The target is a bacterial protein containing a polymerase beta nucleotidyltransferase domain, and the binder is a nanobody (VHH).

Target sequence: MVAQEIRDIVSRFVEVVASRGIHIDKTMLYGSFATGTQTPDSDLDIAVISCDFGRDRYTEGKMLMQIAWRIDSRLHPVPVSIDSYMNDTWIPLIYEIREHGVEVS

Starting nanobody: QVQLQESGGGLVQAGGSLRLSCVASGRNLSNDKSVWFRQAPGKERKFVAAIMLDISADAESVKGRFTISRDNAKNTVHLQMNSLKPEDTAVYYCHSGLHRDRPRYWGKGTQVTVSS

Predicted complex (target, then binder):
Amino acid sequence: MVAQEIRDIVSRFVEVVASRGIHIDKTMLYGSFATGTQTPDSDLDIAVISCDFGRDRYTEGKMLMQIAWRIDSRLHPVPVSIDSYMNDTWIPLIYEIREHGVEVS
Amino acid sequence: QVQLQESGGGLVQAGGSLRLSCVASGRNLSNDKSVWFRQAPGKERKFVAAIMLDISADAESVKGRFTISRDNAKNTVHLQMNSLKPEDTAVYYCHSGLHRDRPRYWGKGTQVTVSS
């Protein structure tokens, strides 16, 4: 079970991303917070799955990071296209998100 | 042994400028997420600015006034603070490390005092 504090942080982040005109299809918490193995030094690893991502991953990622750090400096978001999330299951990051991630908004 | 050392704080009049430095020993900062936090007496520590690779962001309260940067050759992260206000008065802390469950390190802090 993901703590309510973490869900609130992600919810605030998602609201800001959406306010930029980005359609968010799914938000997945992964990494140590999803498996309950987090330490005080752990980042909040968030995959933002969107039909609006996939054209310029560097620019998309930079924008997400800049939004995230103003909300909680532990946030570490990555942009994932809906196509990649559905089809690129051979990629280790996508596999981890799908197999061990927890949907949080 | 990893150590972060802040410097550059001091007393300055409102409207003035200061440049803070955080020098690392025992690790290379080039791939770290480096963050400046500040803490005023009796208040919670607050985010000021962060840099990771070529990505940087700052808190809304300091936007347009503070700039974070990194000098890889000197293994140093800087915070350029312009147009300082009394509410910027705080101890400024450097915090740095890699992401994904890697250790992170704190400096001891440097005092910034802005007089009206």

The site combined a helical face (Y58, K62, M65, Q66, W69, R70) with neighbouring S73 and H76 and an acidic patch (D41, D43, D45, E96). The nanobody's CDR2 lay along the helical face, while CDR3 reached the acidic patch. Numbering is sequential along each chain, with no antibody scheme applied, and all mutations are in the nanobody. Every structure and outcome here is a model's prediction, unverified by experiment.

## Mutant 1: positions 57 and 58

This mutant changed A to G at position 57 and D to E at position 58, both in CDR2. A57 had rested against the target's Q66 and W69, while D58 held the target's R70 through a salt bridge and a backbone hydrogen bond. The pair was predicted to fall far short of the starting design, which remained the best design so far. The model could not place the mutant reliably. Glycine may have loosened the loop, or the longer glutamate may have met R70 poorly.

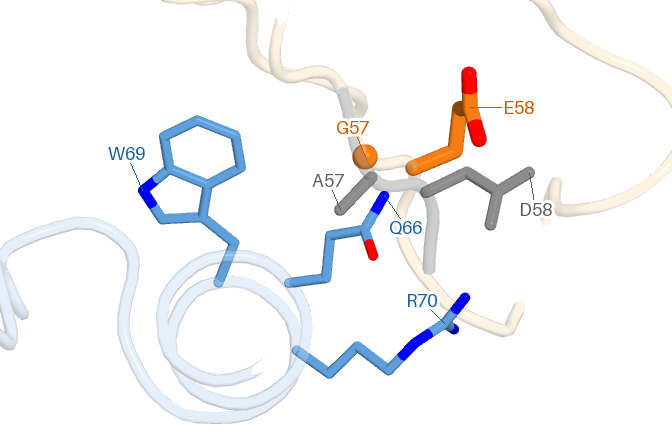
A57G and D58E near the target's Q66, W69 and R70, with old side chains in gray, new ones in orange and target residues in blue. Each close-up shows one of several predicted models, with close polar atoms joined by dashes; the text follows the consensus of the predictions, so the two can differ.

## Mutant 2: position 101

The mutation was D to S at position 101, where the CDR3 aspartate had hydrogen-bonded to the target's S32 and S42. With this change, predicted binding was severely compromised, and no dependable binding mode emerged. Serine is shorter and uncharged, so it may have supported neither those bonds nor the loop's shape.

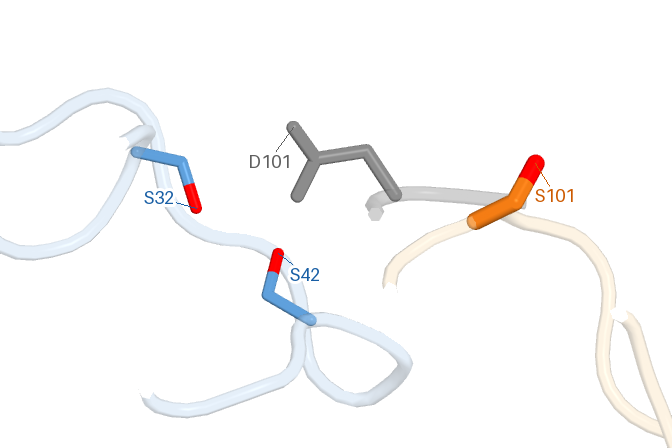
D101S beside the target's S32 and S42.

## Mutant 3: positions 54 and 101

Next came D to F at position 54 and D to E at position 101. D54 had lain against the target's Y58 and hydrogen-bonded to it, and D101 had bonded to the target's S32 and S42. Together these tended to worsen modelled binding greatly, leaving the placement uncertain. Phenylalanine cannot make that side-chain bond and glutamate carries its charge farther out, so either could have been responsible.

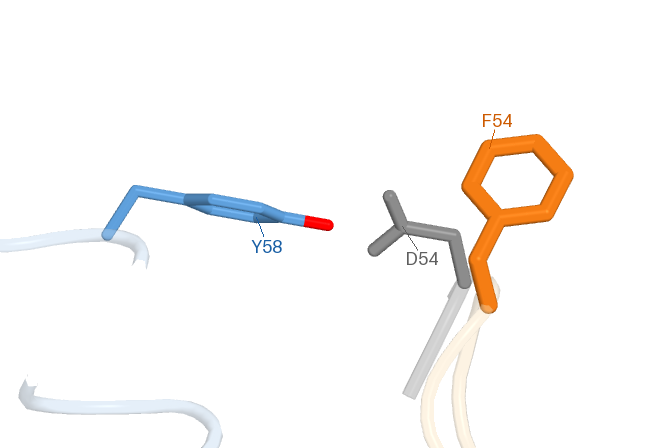
D54F beside the target's Y58.

## Mutant 4: positions 29 and 103

This mutant combined L to I at position 29 with P to D at position 103. L29 in CDR1 had no lasting target contact, and P103 in CDR3 only grazed the target's D41. The takeaway was that predicted binding improved, and both mutations were carried forward.

Neither new residue engaged the target steadily. However, the nanobody's H99 gained packing on the target's D43 and a hydrogen bond to its D45, while the nanobody's D101 lost its serine bonds. Removing proline may have let CDR3 settle differently, though the two mutations were not separated. Those serine bonds thus seemed dispensable, and their loss alone may not explain mutant 2.

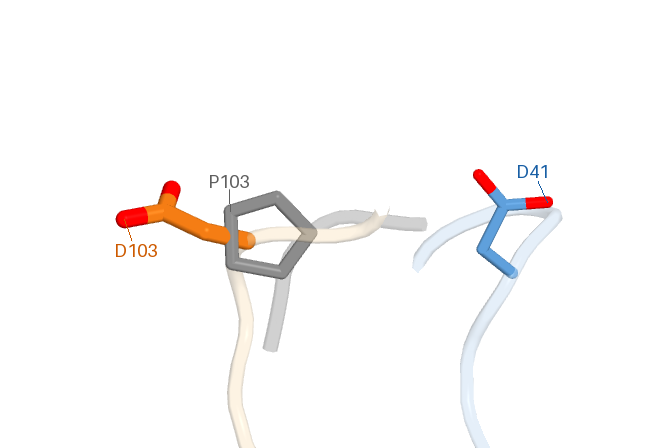
P103D near the target's D41.

## Mutant 5: position 99

Here the mutation was H to R at position 99. The histidine had packed against the target's D43 and H76 and hydrogen-bonded to its D45. Against the best design so far, arginine was predicted to underperform badly. It touched and hydrogen-bonded to H76 but lost both aspartates, and the nanobody's M52 also lost H76. Despite the acidic surroundings, this spot apparently suited a compact ring better than a long positive side chain.

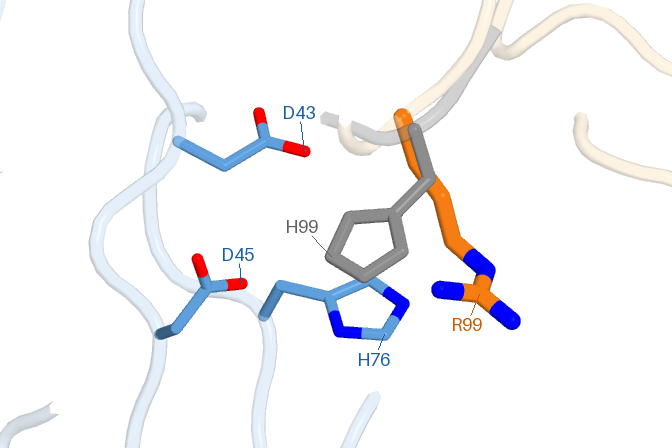
H99R among the target's D43, D45 and H76.

## Mutant 6: positions 33 and 52

The mutations were K to S at position 33 and M to V at position 52. K33 had formed a salt bridge with the target's D43, packed on its W69 and hydrogen-bonded to its S73 backbone. M52 had nestled against the target's M65, W69 and H76. With both changes, binding would probably have been much weaker, and the model found no convincing complex. The shorter side chains likely left gaps around W69, and serine offered D43 no countercharge.

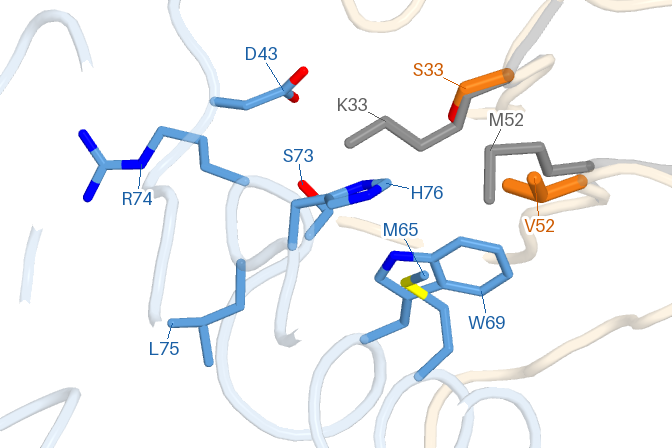
K33S and M52V near the target's D43, M65, W69, S73 and H76.

## Mutant 7: positions 51 and 56

This mutant carried I to Y at position 51 and S to G at position 56. I51 had only brushed the target's W69, and the S56 backbone had hydrogen-bonded to the target's Q66. The combination sharply worsened predicted binding, with no trustworthy placement. Glycine retains the backbone groups for that bond, so added flexibility or tyrosine's bulk may instead have disturbed CDR2.

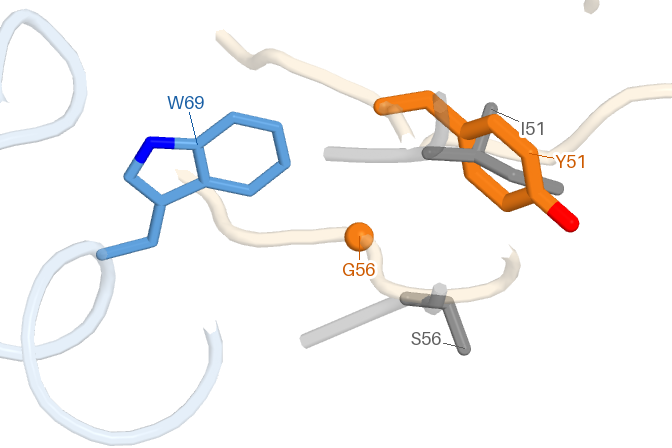
I51Y and S56G with the target's W69.

## Mutant 8: position 28

The mutation was N to T at position 28, a CDR1 residue with no persistent target contact. Predicted binding held about steady, and the mutation was not kept. Threonine also stayed off the target, so exchanging these small polar residues probably mattered little.

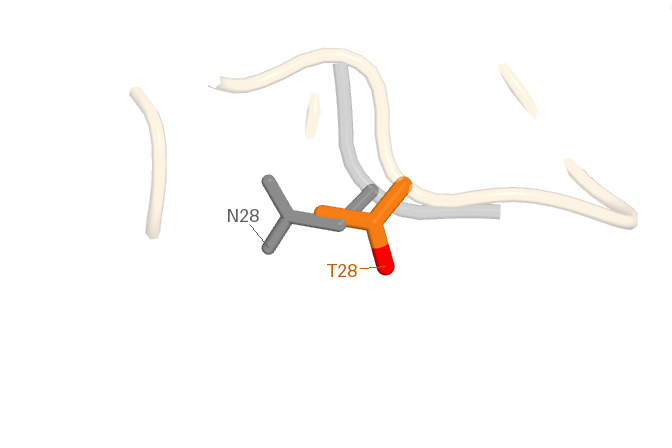
N28T, with no target residue close enough to draw.

## Mutant 9: positions 33 and 58

This mutant paired K to N at position 33 with D to G at position 58. K33 had engaged the target's D43, W69 and S73, and D58 the target's R70. The pair was predicted to rank far below the best design so far, and its position on the target was unresolved. Each mutation removed a charge used in a salt bridge, a plausible cause that could not be assigned to either alone.

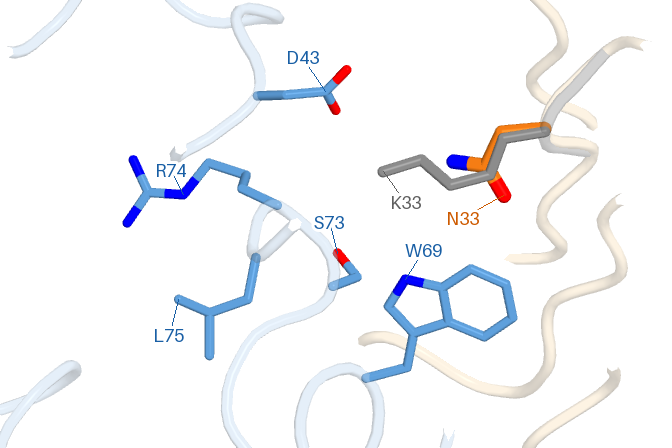
K33N near the target's D43, W69 and S73.

## Mutant 10: positions 58 and 100

The mutations were D to G at position 58 and R to S at position 100. D58 had paired with the target's R70. R100 had formed salt bridges with the target's D45 and E96, packed on D45 and bonded to D43 through its backbone. With these changes, modelled binding was heavily compromised.

Neither replacement held the target, and the nanobody shifted. Its R45 gained a salt bridge with the target's D41, but its F47 left the target's W69 and its S56 lost the target's Q66. Removing charged anchors on both sides of the site probably let it slide.

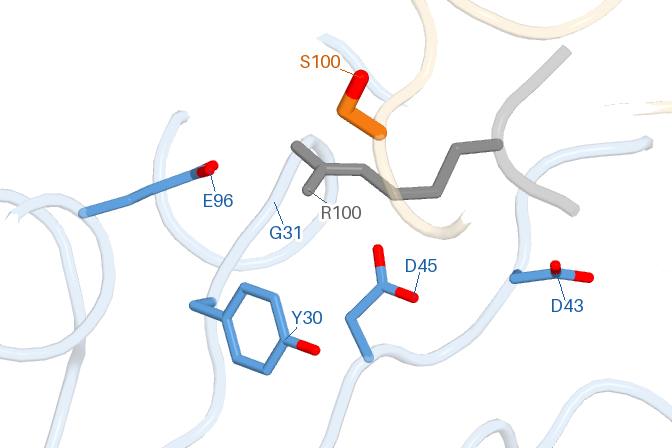
R100S near the target's D43, D45 and E96.

## Mutant 11: position 53

Here the mutation was L to G at position 53, a CDR2 residue without steady target contact. This tended to improve predicted binding, and the mutant became the best design so far. Glycine made no steady contact either, so contacts did not explain the gain. It may have eased the turn between the nanobody's M52 and D54.

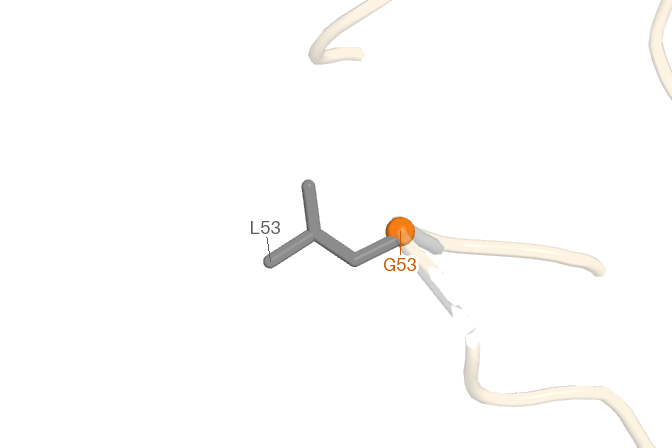
L53G, with no target residue near enough to show.

## Mutant 12: positions 98 and 100

This mutant changed L to I at position 98 and R to K at position 100. L98 had skimmed the target's D43, while R100 bonded to that residue through its backbone and paired with the target's D45 and E96. The upshot was that predicted binding deteriorated. Neither new residue kept a steady contact, and the nanobody's M52 lost the target's H76. Lysine preserves the charge but lacks arginine's reach and broad hydrogen-bonding head, which may have mattered, although isoleucine could also have contributed.

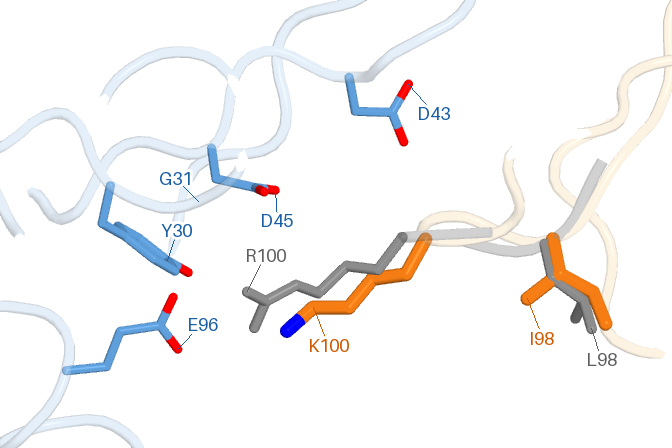
L98I and R100K near the target's D43, D45 and E96.

## Mutant 13: positions 100 and 102

The mutations were R to K at position 100 and R to M at position 102. R100 had engaged the target's D43, D45 and E96, and R102 had hydrogen-bonded to the target's T37 backbone. This set was predicted to trail the best design so far by a wide margin. K100 only grazed the target's Y30, D45 and E96, and M102 its T39. Lysine again seemed a poor substitute, though methionine's share of the loss was unknown.

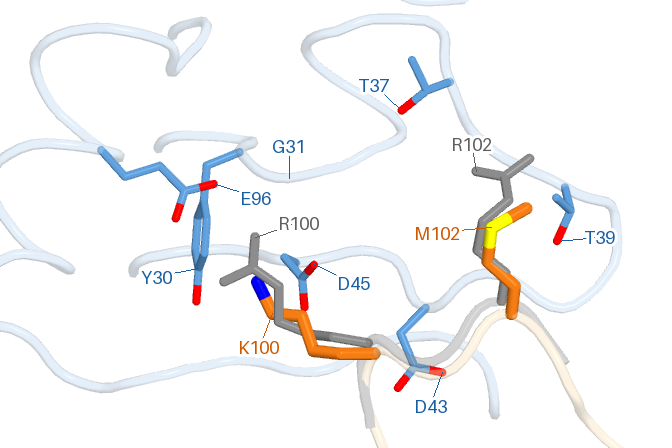
R100K and R102M near the target's Y30, T37, T39, D45 and E96.

## Mutant 14: positions 34 and 102

This mutant combined S to T at position 34 with R to P at position 102. S34 had no regular target contact, and R102 had bonded to the target's T37 backbone. With both made, predicted binding improved, and they were carried forward.

Neither new residue touched the target steadily, and the nanobody's R100 lost its salt bridge with the target's D45, so contacts did not account for the gain. Proline may have stiffened CDR3, or threonine, which favors strands, may have steadied the fold. The T37 bond appeared unnecessary.

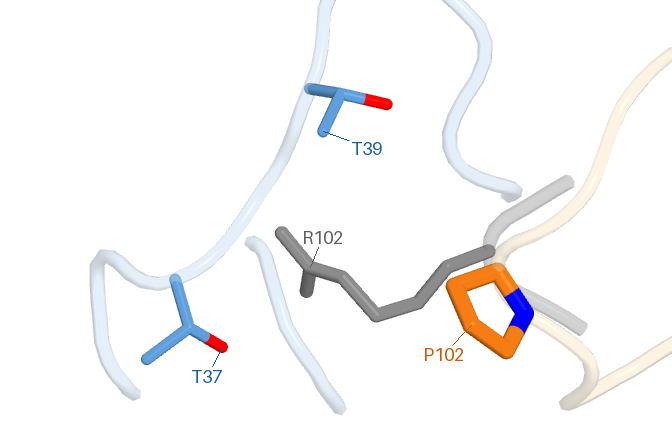
R102P near the target's T37 and T39.

## Mutant 15: positions 57 and 104

Next came A to F at position 57 and R to M at position 104. A57 had sat against the target's Q66. R104 had packed on the target's D41, bonded to its backbone and formed a salt bridge with the target's D43. The pair greatly worsened predicted binding and gave no reliable complex. Phenylalanine may have crowded the helix, and neutral methionine could not replace the salt bridge.

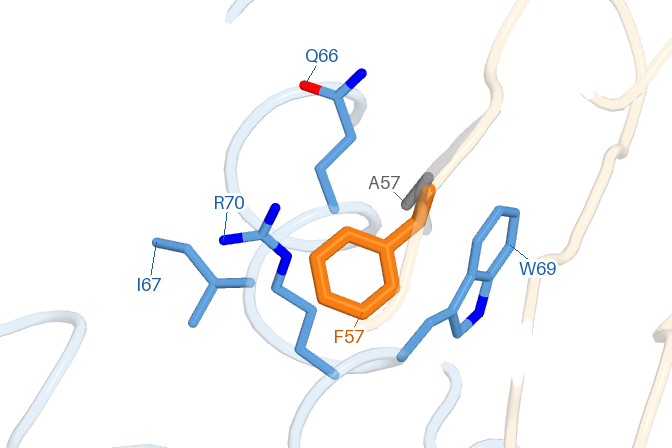
A57F beside the target's Q66, I67, W69 and R70.

## Mutant 16: positions 33 and 55

The mutations were K to N at position 33 and I to Y at position 55. K33 had linked the target's D43, W69 and S73, while I55 fitted against the target's K62, M65 and W69. The result was a steep fall in predicted binding, with no credible placement. Asparagine lacks lysine's length and charge, and tyrosine may have been too large for isoleucine's niche.

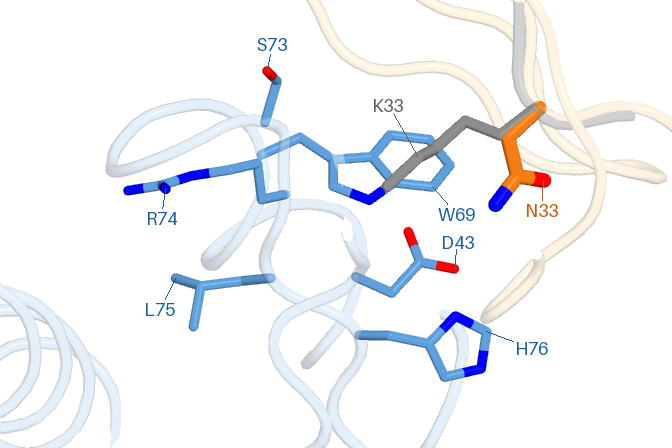
K33N with the target's D43, W69, S73 and H76.

## Mutant 17: position 33

The sole mutation was K to Y at position 33, replacing the lysine that met the target's D43, W69 and S73. Tyrosine was predicted to perform far worse than the best design so far, and the model could not settle on a binding mode. Changing this position was therefore damaging by itself. As with serine and asparagine, the missing positive charge beside D43 was a likely reason.

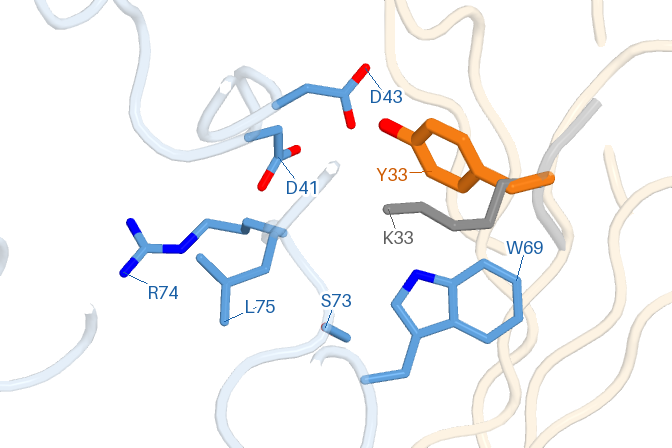
K33Y near the target's D41, D43, W69 and S73.

## Mutant 18: position 51

The mutation was I to Y at position 51, this time alone, where isoleucine had lightly touched the target's W69. With it, binding would probably have been severely compromised.

Tyrosine also just brushed W69. The nanobody's A57 gained packing on W69, and its R100 gained contacts with the target's D43 and D45, but its W106 lost a hydrogen bond to the target's D41. These shifts hardly explained so large a drop. This position usually faces into the nanobody, so a bulky ring may have strained CDR2, as it may have in mutant 7.

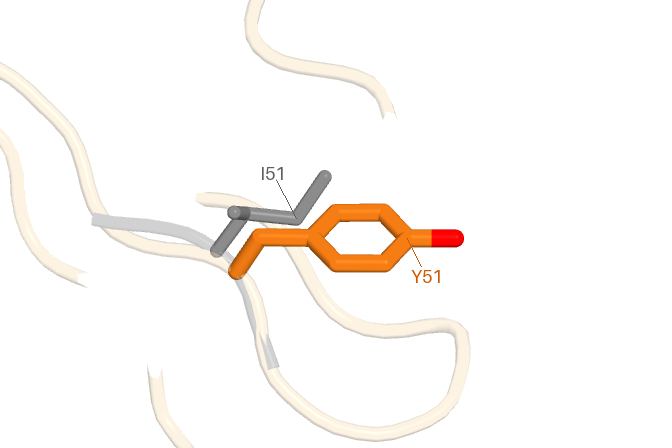
I51Y, with no target residue close enough to draw.

## What the predictions favor

The best design overall was mutant 14, which had a confidently modelled interface and was predicted to bind far better than the start. It carried L to I at position 29, S to T at position 34, L to G at position 53, R to P at position 102 and P to D at position 103. None of these new residues contacted the target steadily, suggesting that they helped by shaping the loops.

Final nanobody: QVQLQESGGGLVQAGGSLRLSCVASGRNISNDKTVWFRQAPGKERKFVAAIMGDISADAESVKGRFTISRDNAKNTVHLQMNSLKPEDTAVYYCHSGLHRDPDRYWGKGTQVTVSS

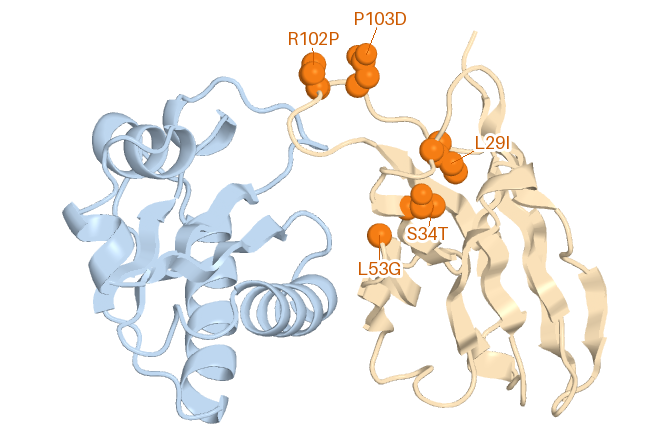
The final complex, with the target in pale blue, the nanobody in pale orange and side chains differing from the start as orange spheres.

On the helical face, the predictions favor covering the target's W69 and its neighbours with the nanobody's hydrophobic F47, A50, M52 and I55, with small A57 against the target's Q66. Around these, they favor the nanobody's D54 bonding to the target's Y58, and its acidic D58 and E60 facing the target's R70. These residues were changed only in pairs or not at all, so their individual importance is less certain.

At the acidic patch, they favor the nanobody's K33 and R104 paired with the target's D43, compact H99 bonding to the target's D45, and R100 reaching the target's E96. Single mutations most directly supported lysine at position 33 and histidine at position 99, and also warned against tyrosine at position 51 and serine at position 101. Overall, the predictions favor refining the loops around these anchors while avoiding lost salt bridges, extra aromatic bulk in CDR2 and lysine in place of R100.